# Fitting a nanobody to the charged helices of a DUF305 protein

How can a binder grip a surface that water already suits well? This largely helical site on a DUF305 domain-containing protein from Alphaproteobacteria mixes acidic and basic side chains with a few nonpolar ones, and any polar group that a binder buries needs a partner to replace the water it loses.

Target sequence: MNHEGHGEHQAEGLSDNPVIRDYQVANNRMHADMAIEFSGDADLDFLRGMIPHHQGAIDMARVVLDHGSDPEVGKLAQAIIEAQEKEIAQMKKWLSDRSQ

Starting nanobody (VHH): EVQLLESGGGEVQPGGSLRLSCAASGFTFSRSIMSWYRQAPGKQREWVSTIGRRGYTFYAESVKGRFTISRDNAKNTLYLQMSSLRAEDTAVYYCAATERLDDDGDYDYGDYRRYWGQGTLVTVKP

The two are predicted to dock like this:
Amino acid sequence: MNHEGHGEHQAEGLSDNPVIRDYQVANNRMHADMAIEFSGDADLDFLRGMIPHHQGAIDMARVVLDHGSDPEVGKLAQAIIEAQEKEIAQMKKWLSDRSQ
Amino acid sequence: EVQLLESGGGEVQPGGSLRLSCAASGFTFSRSIMSWYRQAPGKQREWVSTIGRRGYTFYAESVKGRFTISRDNAKNTLYLQMSSLRAEDTAVYYCAATERLDDDGDYDYGDYRRYWGQGTLVTVKP
């Protein structure tokens, strides 16, 4: 039994504080998406694992842009988004090329 | 259907001012992080400014103190007030939205959609 009830509980255990909740959500999604079966091919496993890892960093950066007030932290968060979106696109292209 | 329609571009003298607008429809503007980007001929698109859902603002160093981003959630409109314009500000300016999709009790967290406008050209005359 795969705990499908726990899928519904993505809201379960979440804080009522919107900042804490948004970070909890980003963290939970990253860990769920990173729970892959490794193939033993280091190149493929890197690409498959790093895409959700980068997405998690982007999600946390969006929490900063949404709730944060420190202009230097917000600028860093924006730079993280810009760089890691480019890397995700590249990794997805490399995965697609290998599946042809 | 999502639309982001920029307006307000044009030609301006150095030191001049322009106000860009981006009219949005087809998504929940109030739940979105809104941004301006720009792309000069032959260069990569670069980030200019971001305004979060709660109204906090962030600026690229090259425009800080000269540009002001703002939003009007009642009109679904994003603005960029540009002042003290310089030749290096010449570019096509793009409105971008990152919409968060969790408003209806659906806890599908991390579902963000990114939308882009068509751009509006700003030319600062030599």

Residues are numbered sequentially along each chain, not by an antibody scheme. Nothing here has been assayed: all structures and effects on binding are a model's predictions. Each variant is made from the current lead, initially the starting nanobody, and compared with it.

## T50L

Q: Thr50 in the binder's CDR2 hydrogen-bonds to the target's Gln78. If the binder carried T50L, would its predicted binding get stronger?

A: No, it would weaken sharply. The model cannot place this variant reliably, so its contacts are unknown. Leucine lacks the hydroxyl for that bond and may also be too bulky.

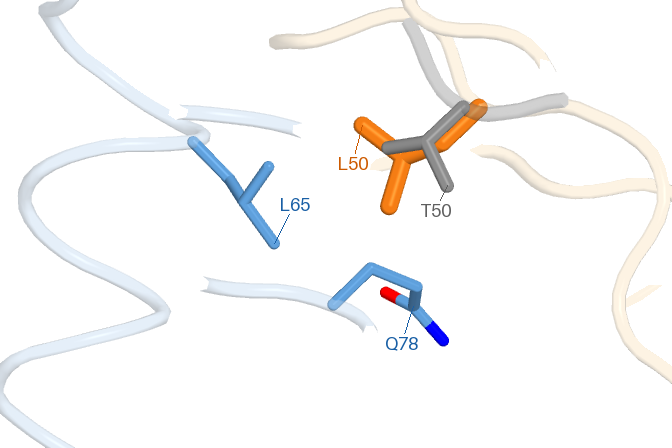
T50L beside target Leu65 and Gln78, with the old side chain in gray, the new one in orange and target residues in blue. Here and below, any dashes link polar atoms that lie close in one sampled model; the text goes by what most predictions agree on, which may be fewer bonds.

## Y109M

Q: Tyr109 in CDR3 rests against the target's Val25. Which better describes the Y109M variant: a stronger predicted binder than the current lead, or a weaker one?

A: Neither; it is predicted to bind about equally, and tyrosine stays. Methionine only grazes target Val25 and Arg29, which suggests that the ring is not essential in this design.

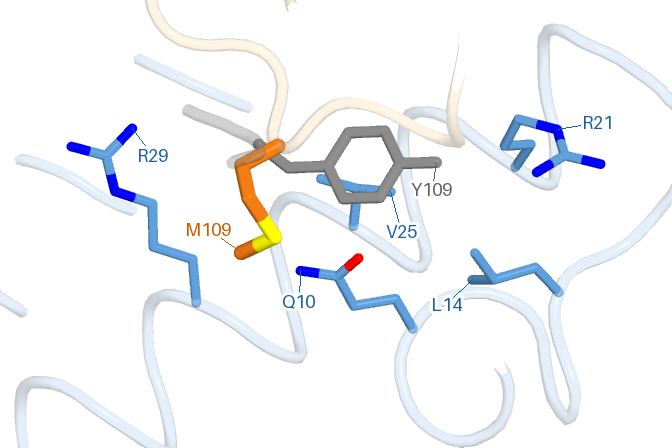
Y109M with target residues including Arg21, Val25 and Arg29.

## I33R

Q: Ile33 in CDR1 lightly brushes the target's Arg62, Leu65 and Asp66. Is the I33R variant predicted to bind more tightly than the current lead?

A: No, less tightly. Arginine forms a salt bridge with Asp66 and leans on Leu65, but it also brings a positive charge close to Arg62. That repulsion probably outweighs the gain.

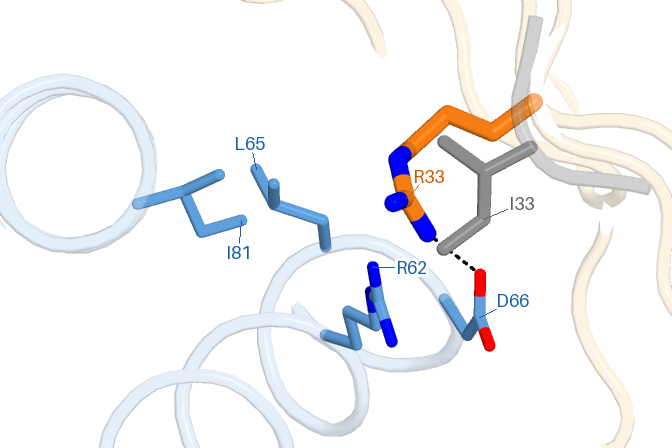
I33R among target Arg62, Leu65, Asp66 and Ile81.

## R114D

Q: Arg114 in CDR3 forms a salt bridge with the target's Glu85 while lying near its like-charged Arg62. Does predicted binding rise after R114D?

A: No, it falls steeply, and no dependable bound structure emerges. Aspartate might ease the repulsion from Arg62, but it gives up the salt bridge and would probably be repelled by Glu85.

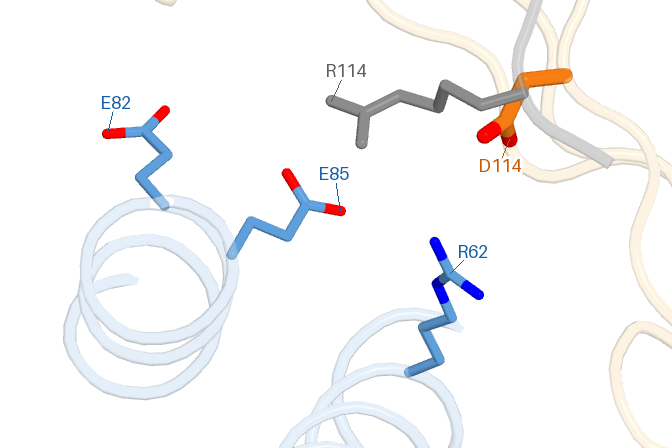
R114D near target Arg62, Glu82 and Glu85.

## R54F

Q: Arg54 in CDR2 lies against the target's His67 and hydrogen-bonds to it. How is the R54F variant expected to bind compared with the current lead?

A: It is expected to bind far more weakly, and its position on the target is uncertain. A phenyl ring offers packing surface but cannot replace arginine's hydrogen bond, a plausible cause of the loss.

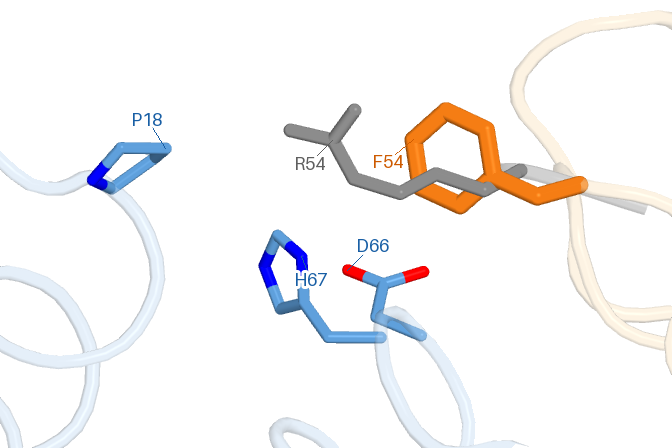
R54F with target Pro18, Asp66 and His67.

## I33Q

Q: The binder's Ile33 still makes only glancing contact with target Arg62, Leu65 and Asp66. How is predicted binding affected by I33Q?

A: Positively, and this variant becomes the current lead. Glutamine fits against all three residues and hydrogen-bonds to Asp66 and to both the side chain and backbone of Arg62. Elsewhere, binder Arg53 gains a salt bridge to target Asp22, and binder Thr98 a hydrogen bond to Arg62.

A neutral amide both donates and accepts hydrogen bonds. That likely lets it serve neighbors of opposite charge, whereas isoleucine bonds to neither and arginine repels one.

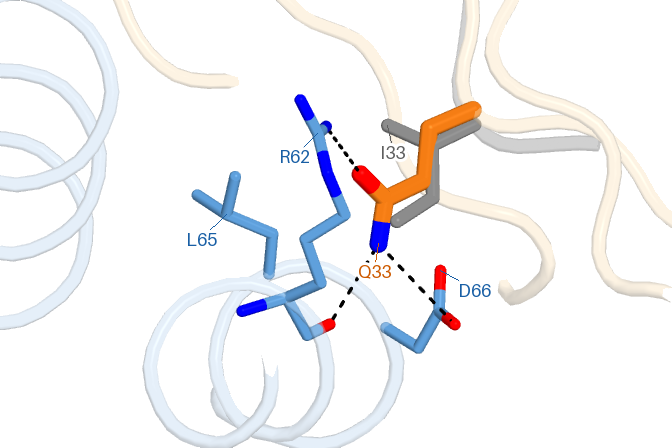
I33Q beside target Arg62, Leu65 and Asp66.

## R54G

Q: In the current lead, Arg54 contacts target Asp66 and His67, hydrogen-bonding to the latter. If the binder carried R54G, would its predicted binding get stronger?

A: No, it would weaken instead. Glycine makes a backbone-to-backbone hydrogen bond with Asp66, but the His67 contacts vanish and binder Tyr109 leaves target Val25. As with phenylalanine, losing the bond to His67 may be the cost.

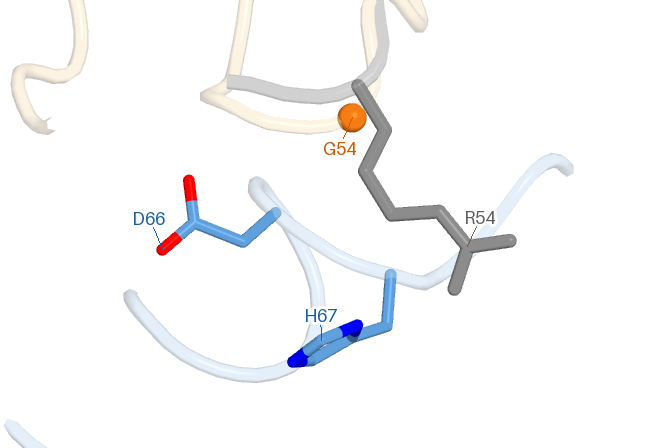
R54G next to target Asp66 and His67.

## D111W

Q: In the current lead, Asp111 of CDR3 forms a salt bridge with the target's Arg29. Is the D111W variant better described as a stronger predicted binder or a weaker one?

A: Neither; computed binding is roughly equivalent, and the swap is not kept. Tryptophan spreads over target Val25, Ala26, Arg29 and Asp59, while binder Tyr109 loses its hold on Val25. The new packing may simply offset that loss and the missing salt bridge.

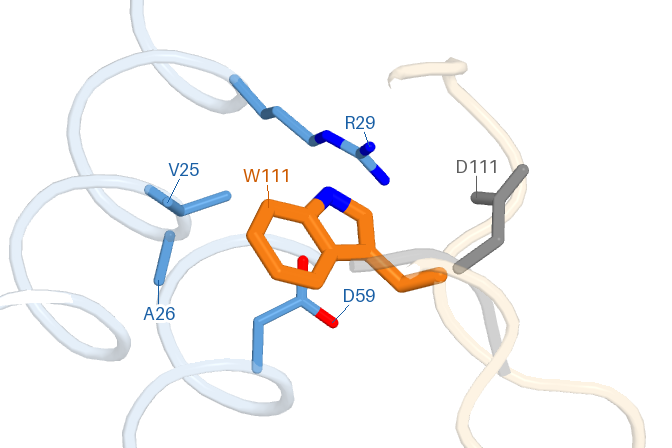
D111W with target Val25, Ala26, Arg29 and Asp59.

## D111N

Q: The binder's Asp111 remains paired with target Arg29. Is the D111N variant predicted to bind more tightly than the current lead?

A: No, about as tightly, so the lead is unchanged. Asparagine hydrogen-bonds to Arg29, and binder Tyr112 gains a hydrogen bond to target Asp66. However, the binder loses Arg53's backbone hydrogen bond to Asp66, Tyr56's contact with target His67 and Tyr109's with target Val25. A negative charge at position 111 appears dispensable.

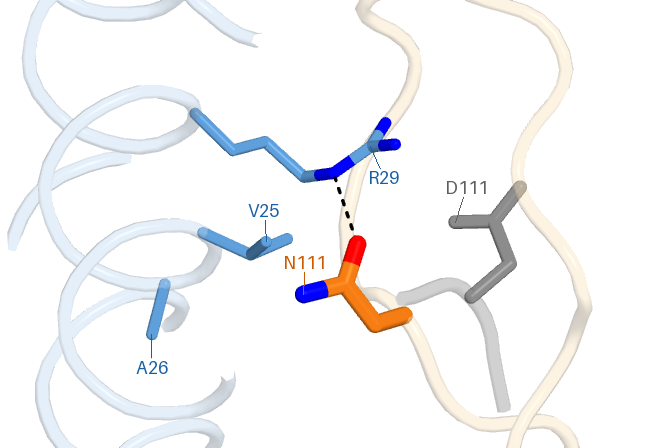
D111N near target Val25, Ala26 and Arg29.

## D111S

Q: Starting from the same salt bridge between binder Asp111 and target Arg29, does predicted binding rise after D111S?

A: Yes, it rises, and the current lead is now I33Q/D111S. Serine hydrogen-bonds to Arg29, and binder Tyr112 to target Asp66. Binder Arg53 gives up its salt bridge to target Asp22 and its backbone bond to Asp66, and binder Tyr56 leaves target His67.

Asparagine gains the same hydrogen bonds, so these alone do not explain the result. Of the three replacements, only serine preserves binder Tyr109 against target Val25, hinting that a small polar residue fits the loop better.

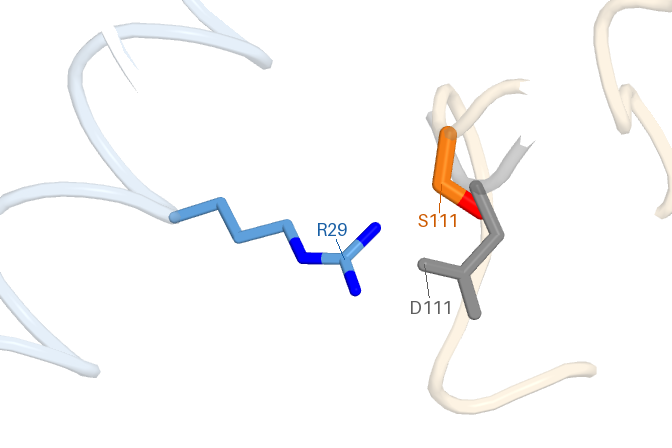
D111S beside target Arg29.

## R53Y

Q: Arg53 in CDR2 now simply rests against the target's Asp66. How is the R53Y variant expected to bind compared with the current lead?

A: Much more weakly, the model predicts. Tyrosine still touches Asp66, and binder Tyr56 regains target His67, so the contacts do not explain the drop. Arginine's charge may matter near this acidic residue even without a direct salt bridge.

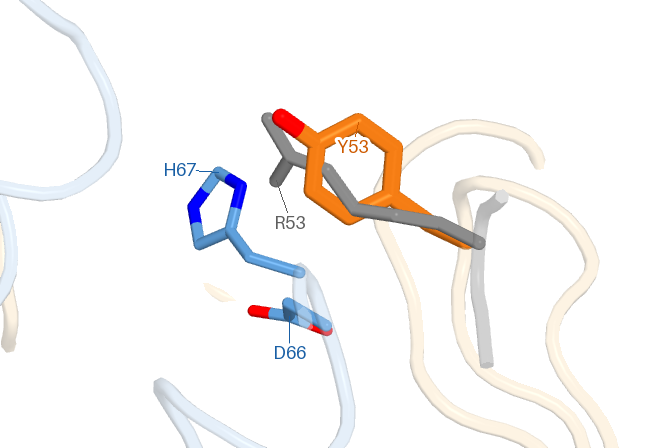
R53Y with target Asp66 and His67.

## F58N

Q: Phe58 in CDR2 covers the target's Leu65, Pro71 and Gly74. How is predicted binding affected by F58N?

A: Very negatively, and the model settles on no trustworthy complex. These target residues form a nonpolar patch, which a small, polar asparagine probably cannot shield from water as a broad ring does.

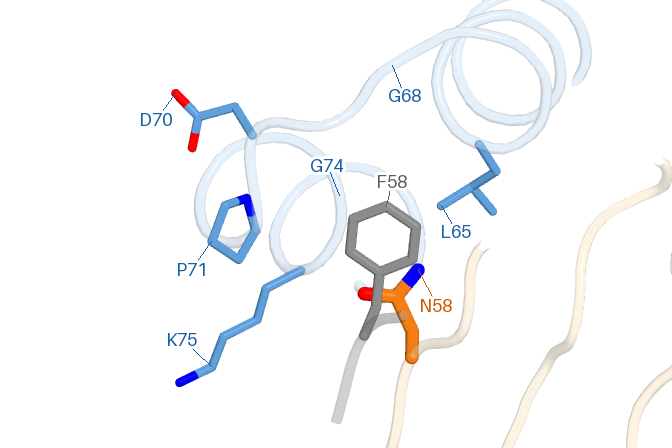
F58N with target residues including Leu65, Pro71 and Gly74.

## T50S

Q: Binder Thr50 still hydrogen-bonds to target Gln78. If the binder carried T50S, would its predicted binding get stronger?

A: No, it would weaken. Serine keeps the bond to Gln78, so the contacts offer no explanation. Threonine's extra methyl group may steady the hydroxyl or fill a small space. Taken with the leucine result, this suggests that both shape and hydrogen bonding count here.

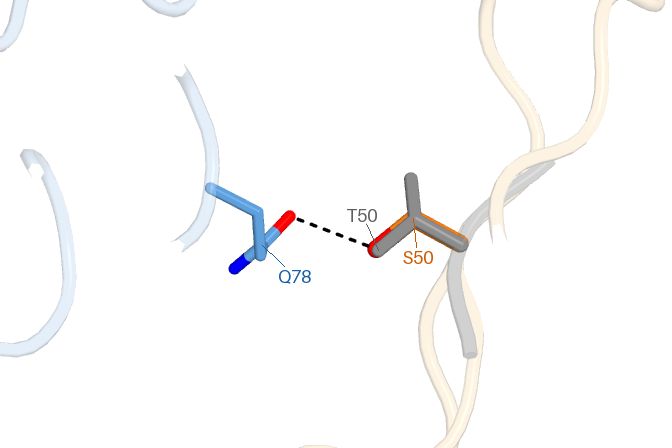
T50S next to target Gln78.

## T98V

Q: Thr98 in CDR3 sits against the target's Arg62. Which better describes the T98V variant: a stronger predicted binder than the current lead, or a weaker one?

A: A weaker one. Valine keeps the Arg62 contact, and CDR2 gains contacts with target Asp66 and His67, but binder Tyr112 loses its hydrogen bond to Asp66. Because valine nearly matches threonine in shape, the hydroxyl probably matters beside the charged Arg62.

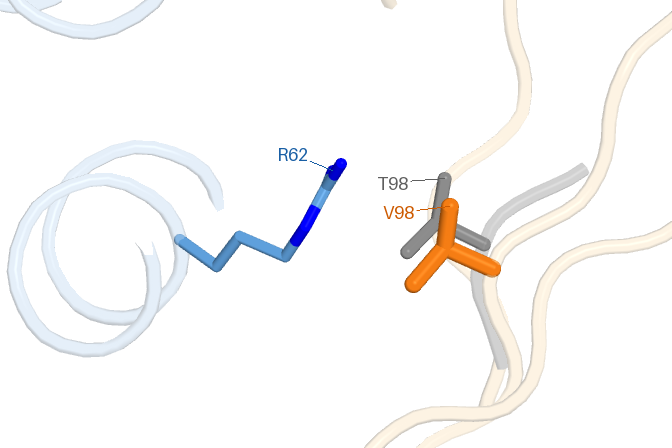
T98V beside target Arg62.

## Q33H

Q: Binder Gln33 nestles against target Arg62, Leu65 and Asp66, hydrogen-bonding to both charged residues. Is the Q33H variant predicted to bind more tightly than the current lead?

A: No, far less tightly, and its placement is too uncertain to show contacts. Histidine can also donate and accept hydrogen bonds, but its rigid ring probably cannot reproduce the geometry of glutamine's flexible side chain.

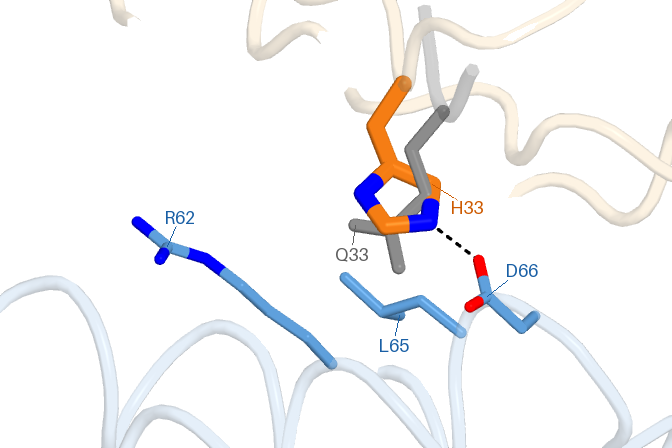
Q33H among target Arg62, Leu65 and Asp66.

## R100Y

Q: Arg100 in CDR3 lies against the target's Asp22 and forms a salt bridge with it. Does predicted binding rise after R100Y?

A: No, it falls. Tyrosine contacts target Arg62 instead, and the nanobody shifts. CDR2 gains contacts with target Asp66 and His67, but binder Gln44 and Tyr112 lose their hydrogen bonds to target Lys86 and Asp66, respectively, and binder Tyr109 leaves target Val25. The salt bridge seems to help hold the whole binder in position.

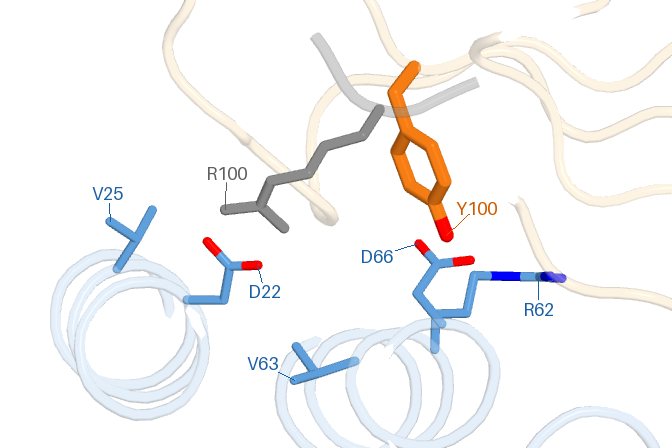
R100Y with target residues including Asp22, Arg62 and Asp66.

## I33Q/D111S

The best design overall carries I33Q/D111S. It is predicted to bind far better than the starting nanobody, with moderate confidence in the modelled interface.

Final sequence: EVQLLESGGGEVQPGGSLRLSCAASGFTFSRSQMSWYRQAPGKQREWVSTIGRRGYTFYAESVKGRFTISRDNAKNTLYLQMSSLRAEDTAVYYCAATERLDDDGDYDYGSYRRYWGQGTLVTVKP

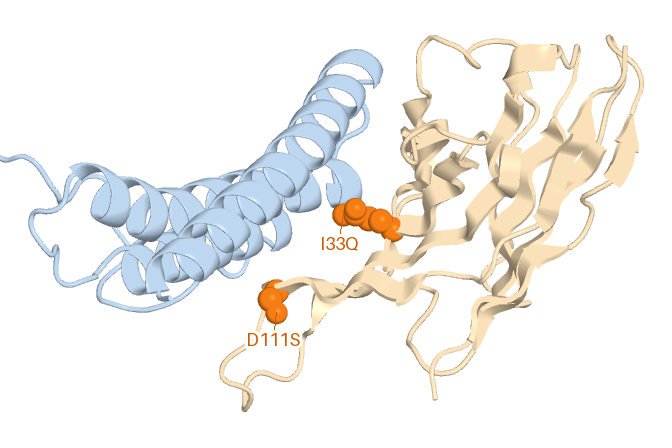
The whole final complex, with the target in pale blue, the binder in pale orange and the I33Q/D111S side chains as orange spheres.

## What this target wants from a binder

The predictions favor neutral hydrogen-bonding side chains at two binder positions: glutamine at 33, spanning target Arg62 and Asp66, and a small serine at 111, facing target Arg29. They also favor keeping threonine at 50 and 98, against target Gln78 and Arg62, and phenylalanine at 58 over the nonpolar patch. Arginine is preferred at 53, 54, 100 and 114, meeting target Asp66, His67, Asp22 and Glu85, respectively. Framework Tyr37 and Trp47 also contact target Gln78 and Glu82, though no variant tests them.

The predictions disfavor a positive charge or rigid ring at 33, nonpolar replacements for the threonines, trimming position 50 to serine, a small polar residue at 58, and trading the arginines for the aromatic, acidic or glycine residues tried. Methionine at 109 and tryptophan or asparagine at 111 are tolerated without predicted gain. On this surface, matching the local charge and hydrogen-bond geometry appears to count for more than adding contact area.